Side-chain changes in a minibinder against a Flavobacterium Knr4/Smi1-like protein

The starting design was a helical minibinder of 66 residues that laid its first and third helices against a Knr4/Smi1-like domain-containing protein from Flavobacterium. All structures and binding outcomes here were computed, and none was measured in an assay.

Target sequence: MRKLTLSDRFLPHQFIRIENEIGIKIPHTIRDFISEYADLSVKENKFINNDGKLFEISQFITYRMMYDFIKEFKEEGLGKKLPFAIDNGGWVFCISFDEESMDKILLYEMEMEWKAKNDTFEFVANNFEDFINGLQEKTI

Starting binder sequence: MLTKKEKLHLGSILANKFVKENPDPETGRKIIDLLAEVMGEEKARKYFKKNTKRFFKLQGKEFPEE

Modelled complex:
Amino acid sequence: MRKLTLSDRFLPHQFIRIENEIGIKIPHTIRDFISEYADLSVKENKFINNDGKLFEISQFITYRMMYDFIKEFKEEGLGKKLPFAIDNGGWVFCISFDEESMDKILLYEMEMEWKAKNDTFEFVANNFEDFINGLQEKTI
Amino acid sequence: MLTKKEKLHLGSILANKFVKENPDPETGRKIIDLLAEVMGEEKARKYFKKNTKRFFKLQGKEFPEE
Repeated sequence: MRKLTLSDRFLPHQFIRIENEIGIKIPHTIRDFISEYADLSVKENKFINNDGKLFEISQFITYRMMYDFIKEFKEEGLGKKLPFAIDNGGWVFCISFDEESMDKILLYEMEMEWKAKNDTFEFVANNFEDFINGLQEKTI
Repeated sequence: MLTKKEKLHLGSILANKFVKENPDPETGRKIIDLLAEVMGEEKARKYFKKNTKRFFKLQGKEFPEE
């Protein structure tokens, strides 16, 4: 059976649209990772923080998912967050570009009108590199 | 004992599973009833509807009336 070439999952103009919509500049290394892993699941899908709390990736997101989340963040006044993955409950892993939480990896829960705004994001990791490098296939 | 946040997360996981596997109204009602034990019926219906609407959109499916 012949080998076929996969289409790019993120196009350069799509990253430009995301950057313009949020008002951010995505570092090249982060953009390359997002483009490479978009729409994929990985075996190293578990991250355990210093408190022993388990976070689990279901998949890395597509451009359409990213754009839809960004529009929601803008509508809800949630600041400058770049979504890049979701968990099994559809909660969203984001990179913060807000000054008060710059570079931090946060988990966005579904916003409910009765929740306090500071309950919307949970701290996961100090930066994207630490988060990705900390991913494990097993919880030991 | 699960915290309120952990219970909400579980509710989102159940809503996602509902959309992916078994989006019938009876199953939806059972999930709402379970959530209502934690947050009350009105909040449970709103939470479930918001979660399922999001999951249908993420999967490219049309949102059924819930």

On helix 1, binder K5, H9 and S12 gathered around target W91, while binder I13 and N16 met the neighbouring target loop at N88. Helix 3 ran along the target loop from M110 to W114. Further on, binder R54 paired with target E72, binder F55 covered target G89 and G90, and binder L58 reached target M65 and F69. Each variant was compared with its parent, the best design at that point.

The first variant carried R54A in helix 3, and predicted affinity fell. The arginine had formed a salt bridge with target E72 and rested against target M110. Alanine has neither the charge nor the reach for this, which may explain why no reliable bound arrangement emerged.

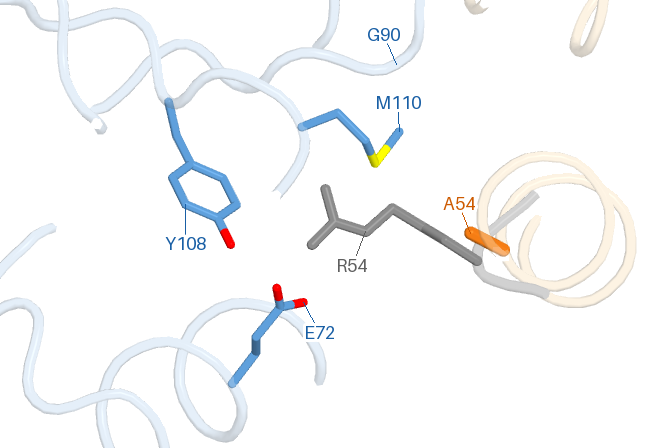
R54A near target E72, G90 and M110, with the old side chain in gray, the new one in orange and target residues in blue. In every panel, a dashed line is a polar contact in that particular model; the text follows the consensus of the predictions, so the two can differ.

With S12L in helix 1, the predicted effect was positive. Serine had touched target G89 and hydrogen-bonded to target W91. Leucine gave up the bond but lay against both residues, so nonpolar contact presumably repaid the loss in this setting. This variant became the parent.

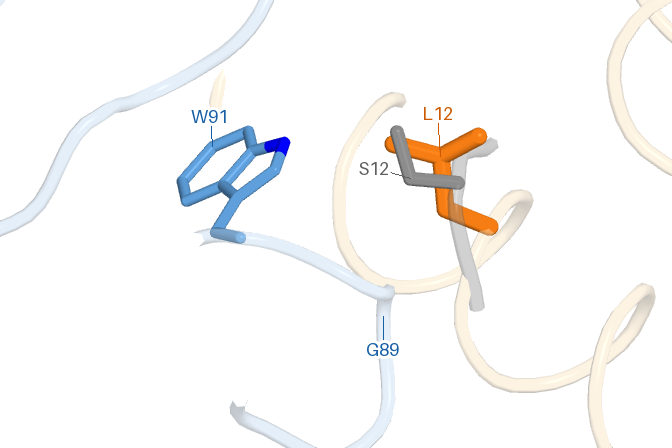
S12L beside target G89 and W91.

F55L, in helix 3, was expected to hurt. The phenylalanine had covered target G89 and G90, where the absence of side chains leaves backbone open to a flat ring. The leucine variant could not be placed with confidence, suggesting that this parent relied on that cover.

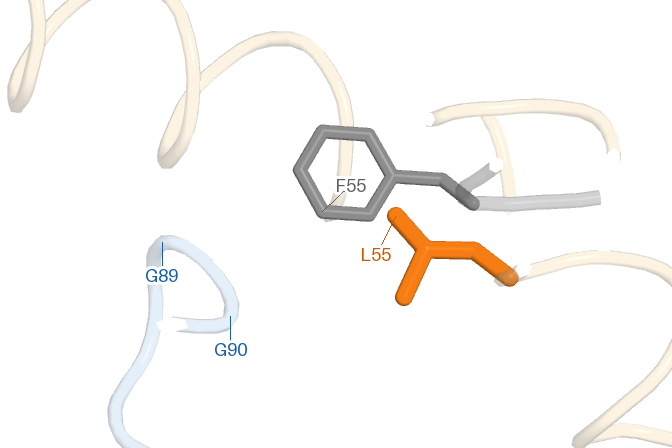
F55L beside target G89 and G90.

R54W left predicted affinity about the same. In this parent's model the arginine leaned on target M110, whereas tryptophan lay against target I86 and G90, and binder V38 in helix 2 picked up target W114. The new contacts may simply have offset the old, and the change was not kept.

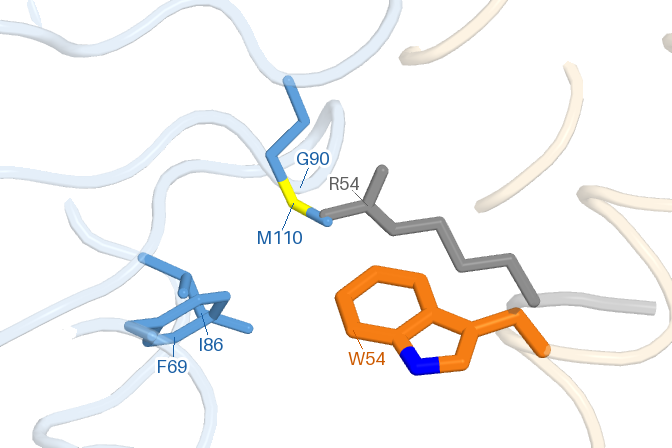
R54W among target F69, I86, G90 and M110.

For F55I, the predicted effect was negative. The ring over target G89 and G90 was again removed, and again the binder found no dependable position. Isoleucine apparently stood in for it no more successfully than leucine had in this parent.

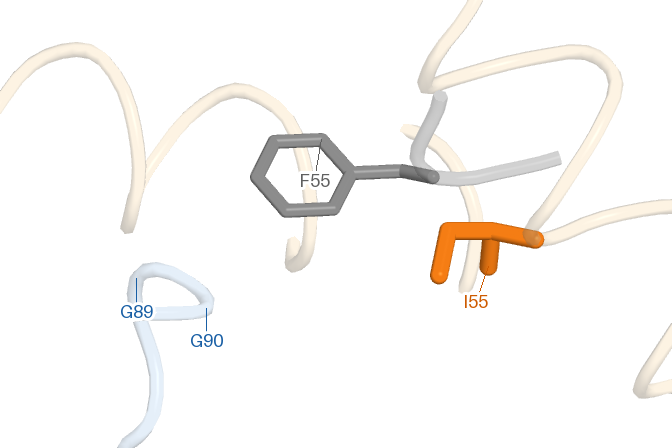
F55I with target G89 and G90.

Next came N51M in helix 3, and predicted affinity rose. The parent's asparagine had no lasting contact with the target, but methionine reached target M110. A flexible nonpolar chain is a natural partner for another methionine, which probably accounted for the gain. The parent now carried S12L/N51M.

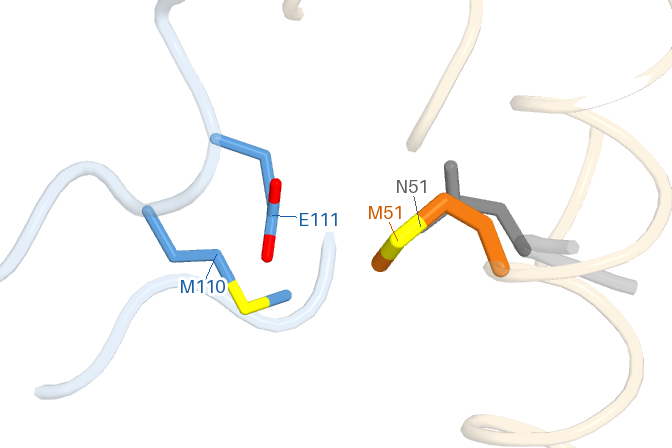
N51M near target M110 and E111.

L58V, further along helix 3, was expected to hurt badly. Both leucine and valine touched target M65, so the contacts did not explain the loss. Valine is shorter and less suited to a helix, and either property might have mattered.

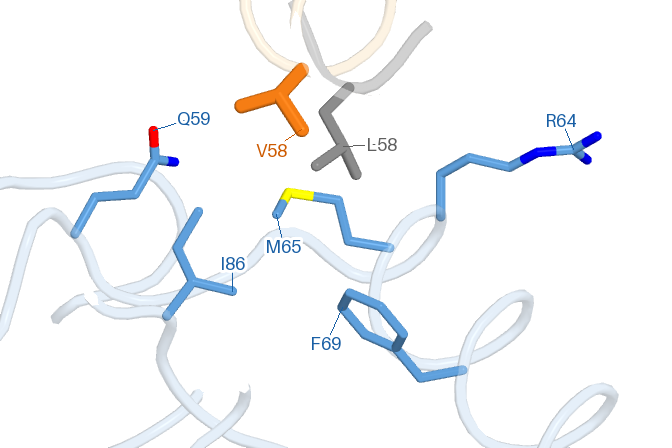
L58V near target M65, F69 and I86.

With L12M/V19L/V38L, spanning helices 1 and 2, predicted affinity fell sharply. Binder L12 had rested on target G89 and W91, and binder V38 on target W114, while binder V19 had no regular partner across the interface. The variant yielded no trustworthy complex, and the blame could not be divided among its changes.

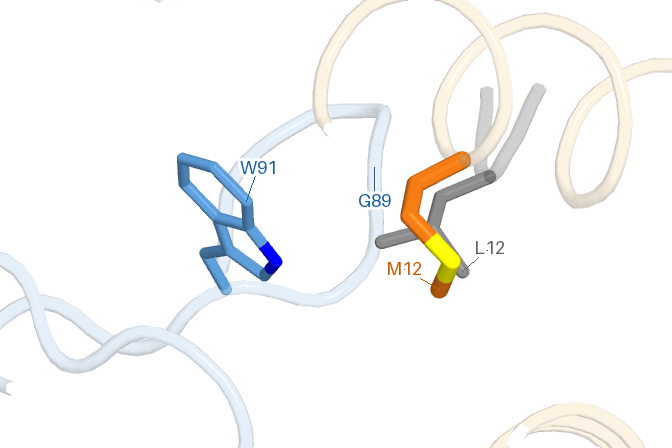
The L12M change beside target G89 and W91.

K5H/I13F/F55M had a strongly negative predicted effect. Binder K5 had lain against target W91 and M112 and formed salt bridges with target E109 and E122, though close to the positive target residues K53 and K115. Binder I13 and F55 had touched target N88 and G89, respectively. Histidine, shorter and mostly neutral, would probably surrender those bridges, but the variant's placement was uncertain and any of the changes could have contributed.

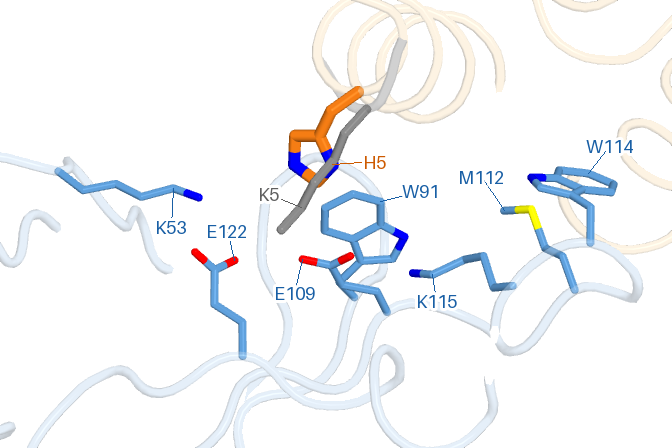
The K5H change among target W91, E109, M112 and E122.

The combination L8Y/I13K/V38L was expected to hurt. Tyrosine kept binder L8's contacts with target M112 and W114 and added target W91, and binder K13 still met target N88. Binder L38 only grazed target W114. Elsewhere, binder F55 gained target G90, while binder M51 lost target M110. The losses may have outweighed the gains, although no single change was isolated.

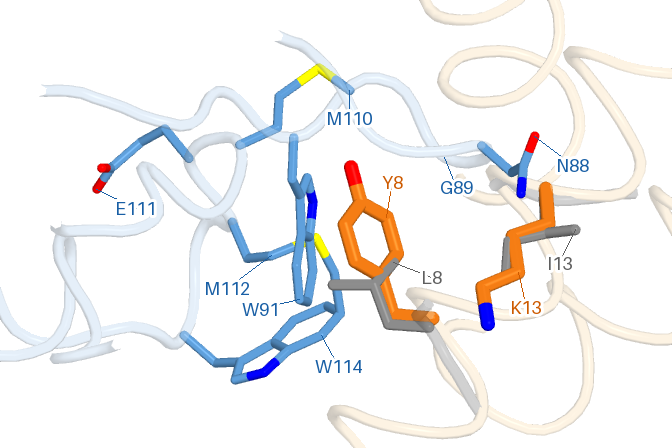
L8Y and I13K with target N88, W91, M112 and W114.

L8I alone, in helix 1, was predicted to be roughly neutral. Isoleucine stayed on target W114 and exchanged target M112 for E111, while binder M51 slipped off target M110. The rearrangement seemed to offer no net benefit, and the parent remained S12L/N51M.

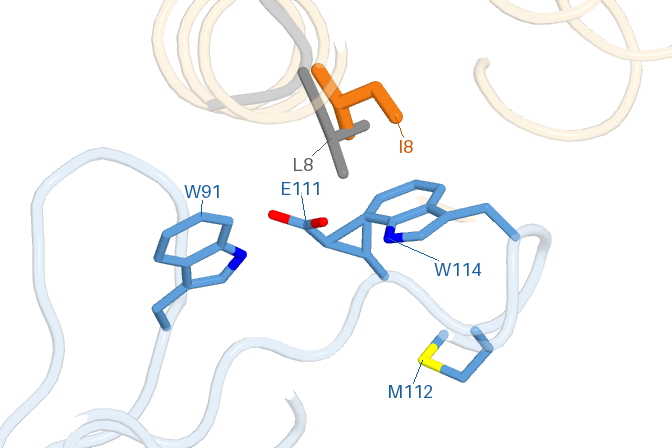
L8I among target W91, E111, M112 and W114.

With L12S/I13V/F55L, predicted affinity rose sharply. The binder shifted on the target. Its restored S12 still touched target G89 and W91 and regained the hydrogen bond to W91, its V13 kept the contact with target N88, and its L55 only brushed target G89 and G90. Binder L8 moved from target W114 to W91, binder K43 settled against target W114, and binder K46 formed a salt bridge with target E113. Binder K5 lost its bridge to target E122 but also escaped the like charge of target K53.

F55L alone had been unfavorable in an earlier parent, so its effect seemed to depend on its neighbours. Perhaps the smaller side chains together let the helices seat differently. All three changes were carried forward, giving a parent that differed from the start by I13V/N51M/F55L.

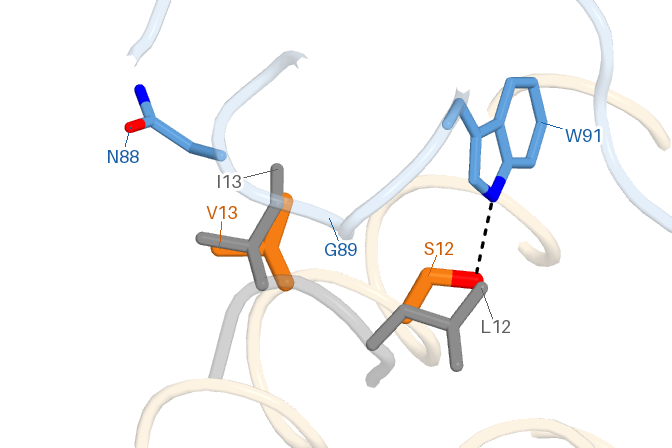
L12S and I13V beside target N88, G89 and W91.

The predicted effect of R54Y was strongly negative. Here the arginine had touched target F69, paired with target E72 and hydrogen-bonded to the backbone of target G90 and E109. Tyrosine lay against target F69, G90 and M110 and kept the G90 bond, but lost the other polar links. Binder L8, K43 and K46 also lost their newly gained contacts. An aromatic ring had been tolerated at this position when arginine was doing less, so the cost probably reflected its richer network in this parent.

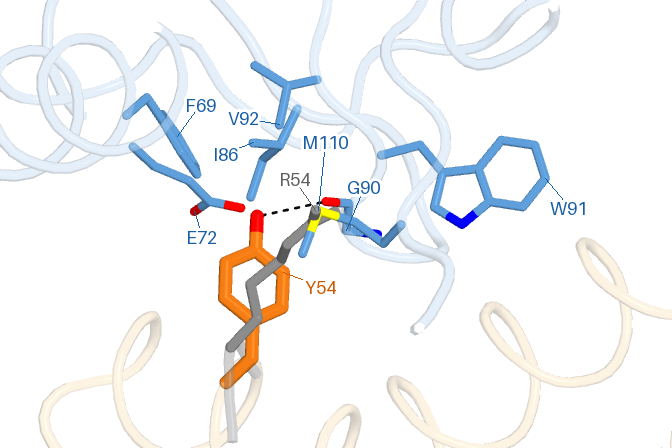
R54Y among target F69, E72, G90 and M110.

For M51F/T52V/L55F, all in helix 3, predicted affinity fell. Binder F51 reached target W91 and E109 as well as M110, binder F55 covered target G89 and G90, and binder position 52 remained without a steady partner. Binder S12 gained a hydrogen bond to the backbone of target G89, but both it and binder L8 stopped resting on target W91, and binder Y47 left target M110. The added rings may have displaced useful contacts.

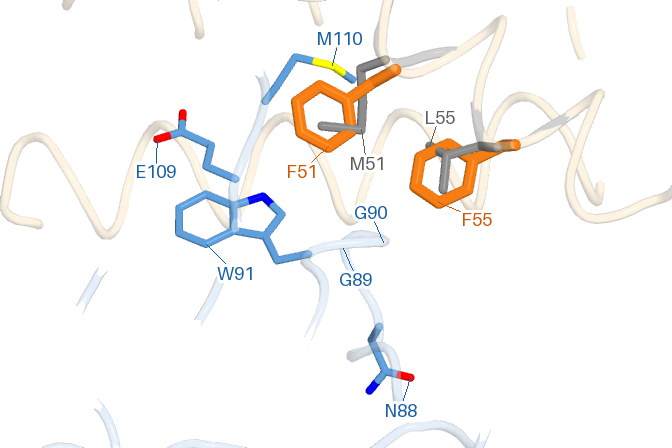
M51F and L55F with target G89, G90, W91, E109 and M110.

H9N/R54K/K61R was expected to hurt greatly. Binder H9 had hydrogen-bonded to target D87 and leaned on target W91, binder R54 had held its network around target E72, and binder K61, in a loop, had no persistent contact. No convincing bound structure emerged. Lysine keeps arginine's charge without its broad spread of hydrogen-bond donors, and asparagine lacks histidine's ring, so either could have contributed.

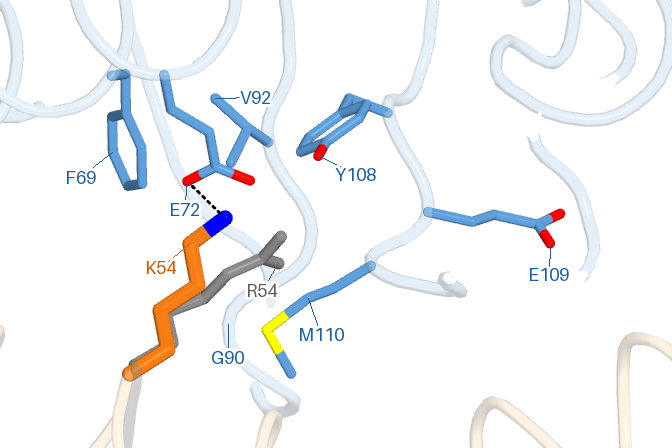
The R54K change among target F69, E72, G90 and E109.

When L55F was made alone, predicted affinity fell steeply. The ring restored full contact with target G89 and G90, and binder K5 and M39 gained contact with target E109 and W114, respectively. However, binder S12 lost both its hydrogen bond and its packing with target W91, and binder K46 lost its bridge to target E113. The ring that suited the earlier arrangement apparently interfered with the shifted one.

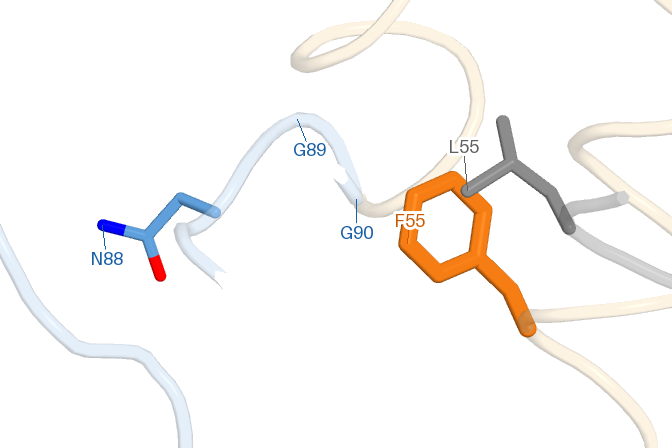
L55F beside target N88, G89 and G90.

L8I, tried on the current parent, was expected to help. Leucine and isoleucine both rested on target W91, so the contacts gave no clear reason. When this change had been neutral, the residue had faced target W114, and the branched shape may have fitted better in its new surroundings. The change was kept.

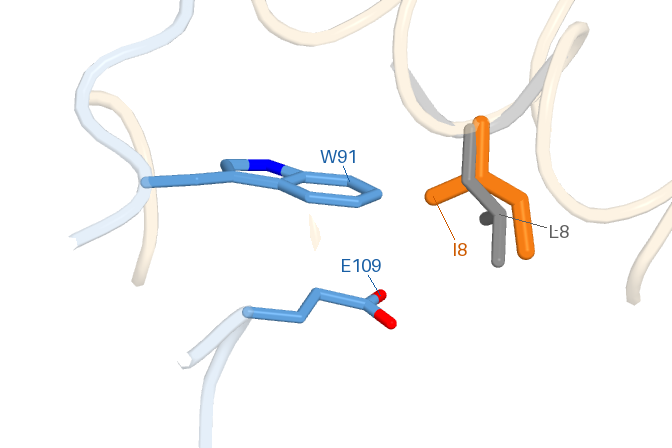
L8I beside target W91 and E109.

The best design overall was therefore L8I/I13V/N51M/F55L, with a confidently modelled interface and predicted affinity far above that of the start.

Final binder sequence: MLTKKEKIHLGSVLANKFVKENPDPETGRKIIDLLAEVMGEEKARKYFKKMTKRLFKLQGKEFPEE

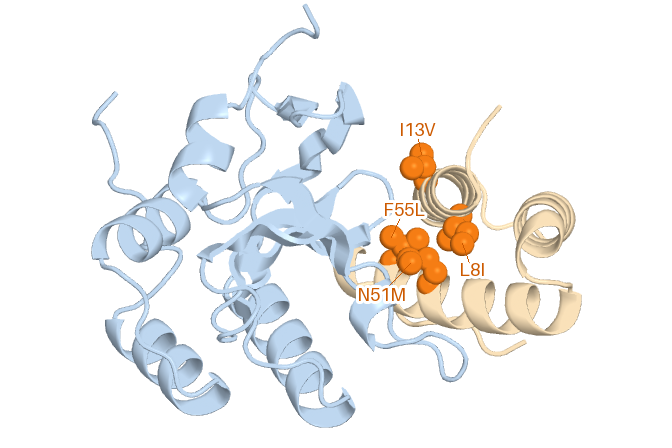
The final complex, with the target in pale blue, the binder in pale orange and the side chains changed by L8I/I13V/N51M/F55L as orange spheres.

The predictions favored a binder whose first helix surrounded target W91 with the long chain of K5, a branched nonpolar I8, the ring of H9 and a small, hydrogen-bonding S12. Polar links flanked this cluster, from binder K5 to target E109, binder H9 to target D87 and binder N16 to the backbone of target N88, where a compact binder V13 also sat.

On helix 3, they favored methionine at binder position 51 against target M110, arginine at 54 to reach target E72 and the nearby backbone, and leucine at 58 against target M65 and F69. Binder K43 and Y47 lined the target loop from E109 to W114, and binder K46, K50 and K57 paired with target E113, E111 and D68, respectively, though none of these binder positions was varied.

The predictions argued against alanine or tyrosine at binder position 54, valine at 58, and added bulk that cost contacts with target W91. Binder positions 12 and 55 were best chosen together with their neighbours: phenylalanine at 55 was preferred alongside L12 and I13, but leucine was preferred alongside S12 and V13, the setting with the highest predicted affinity.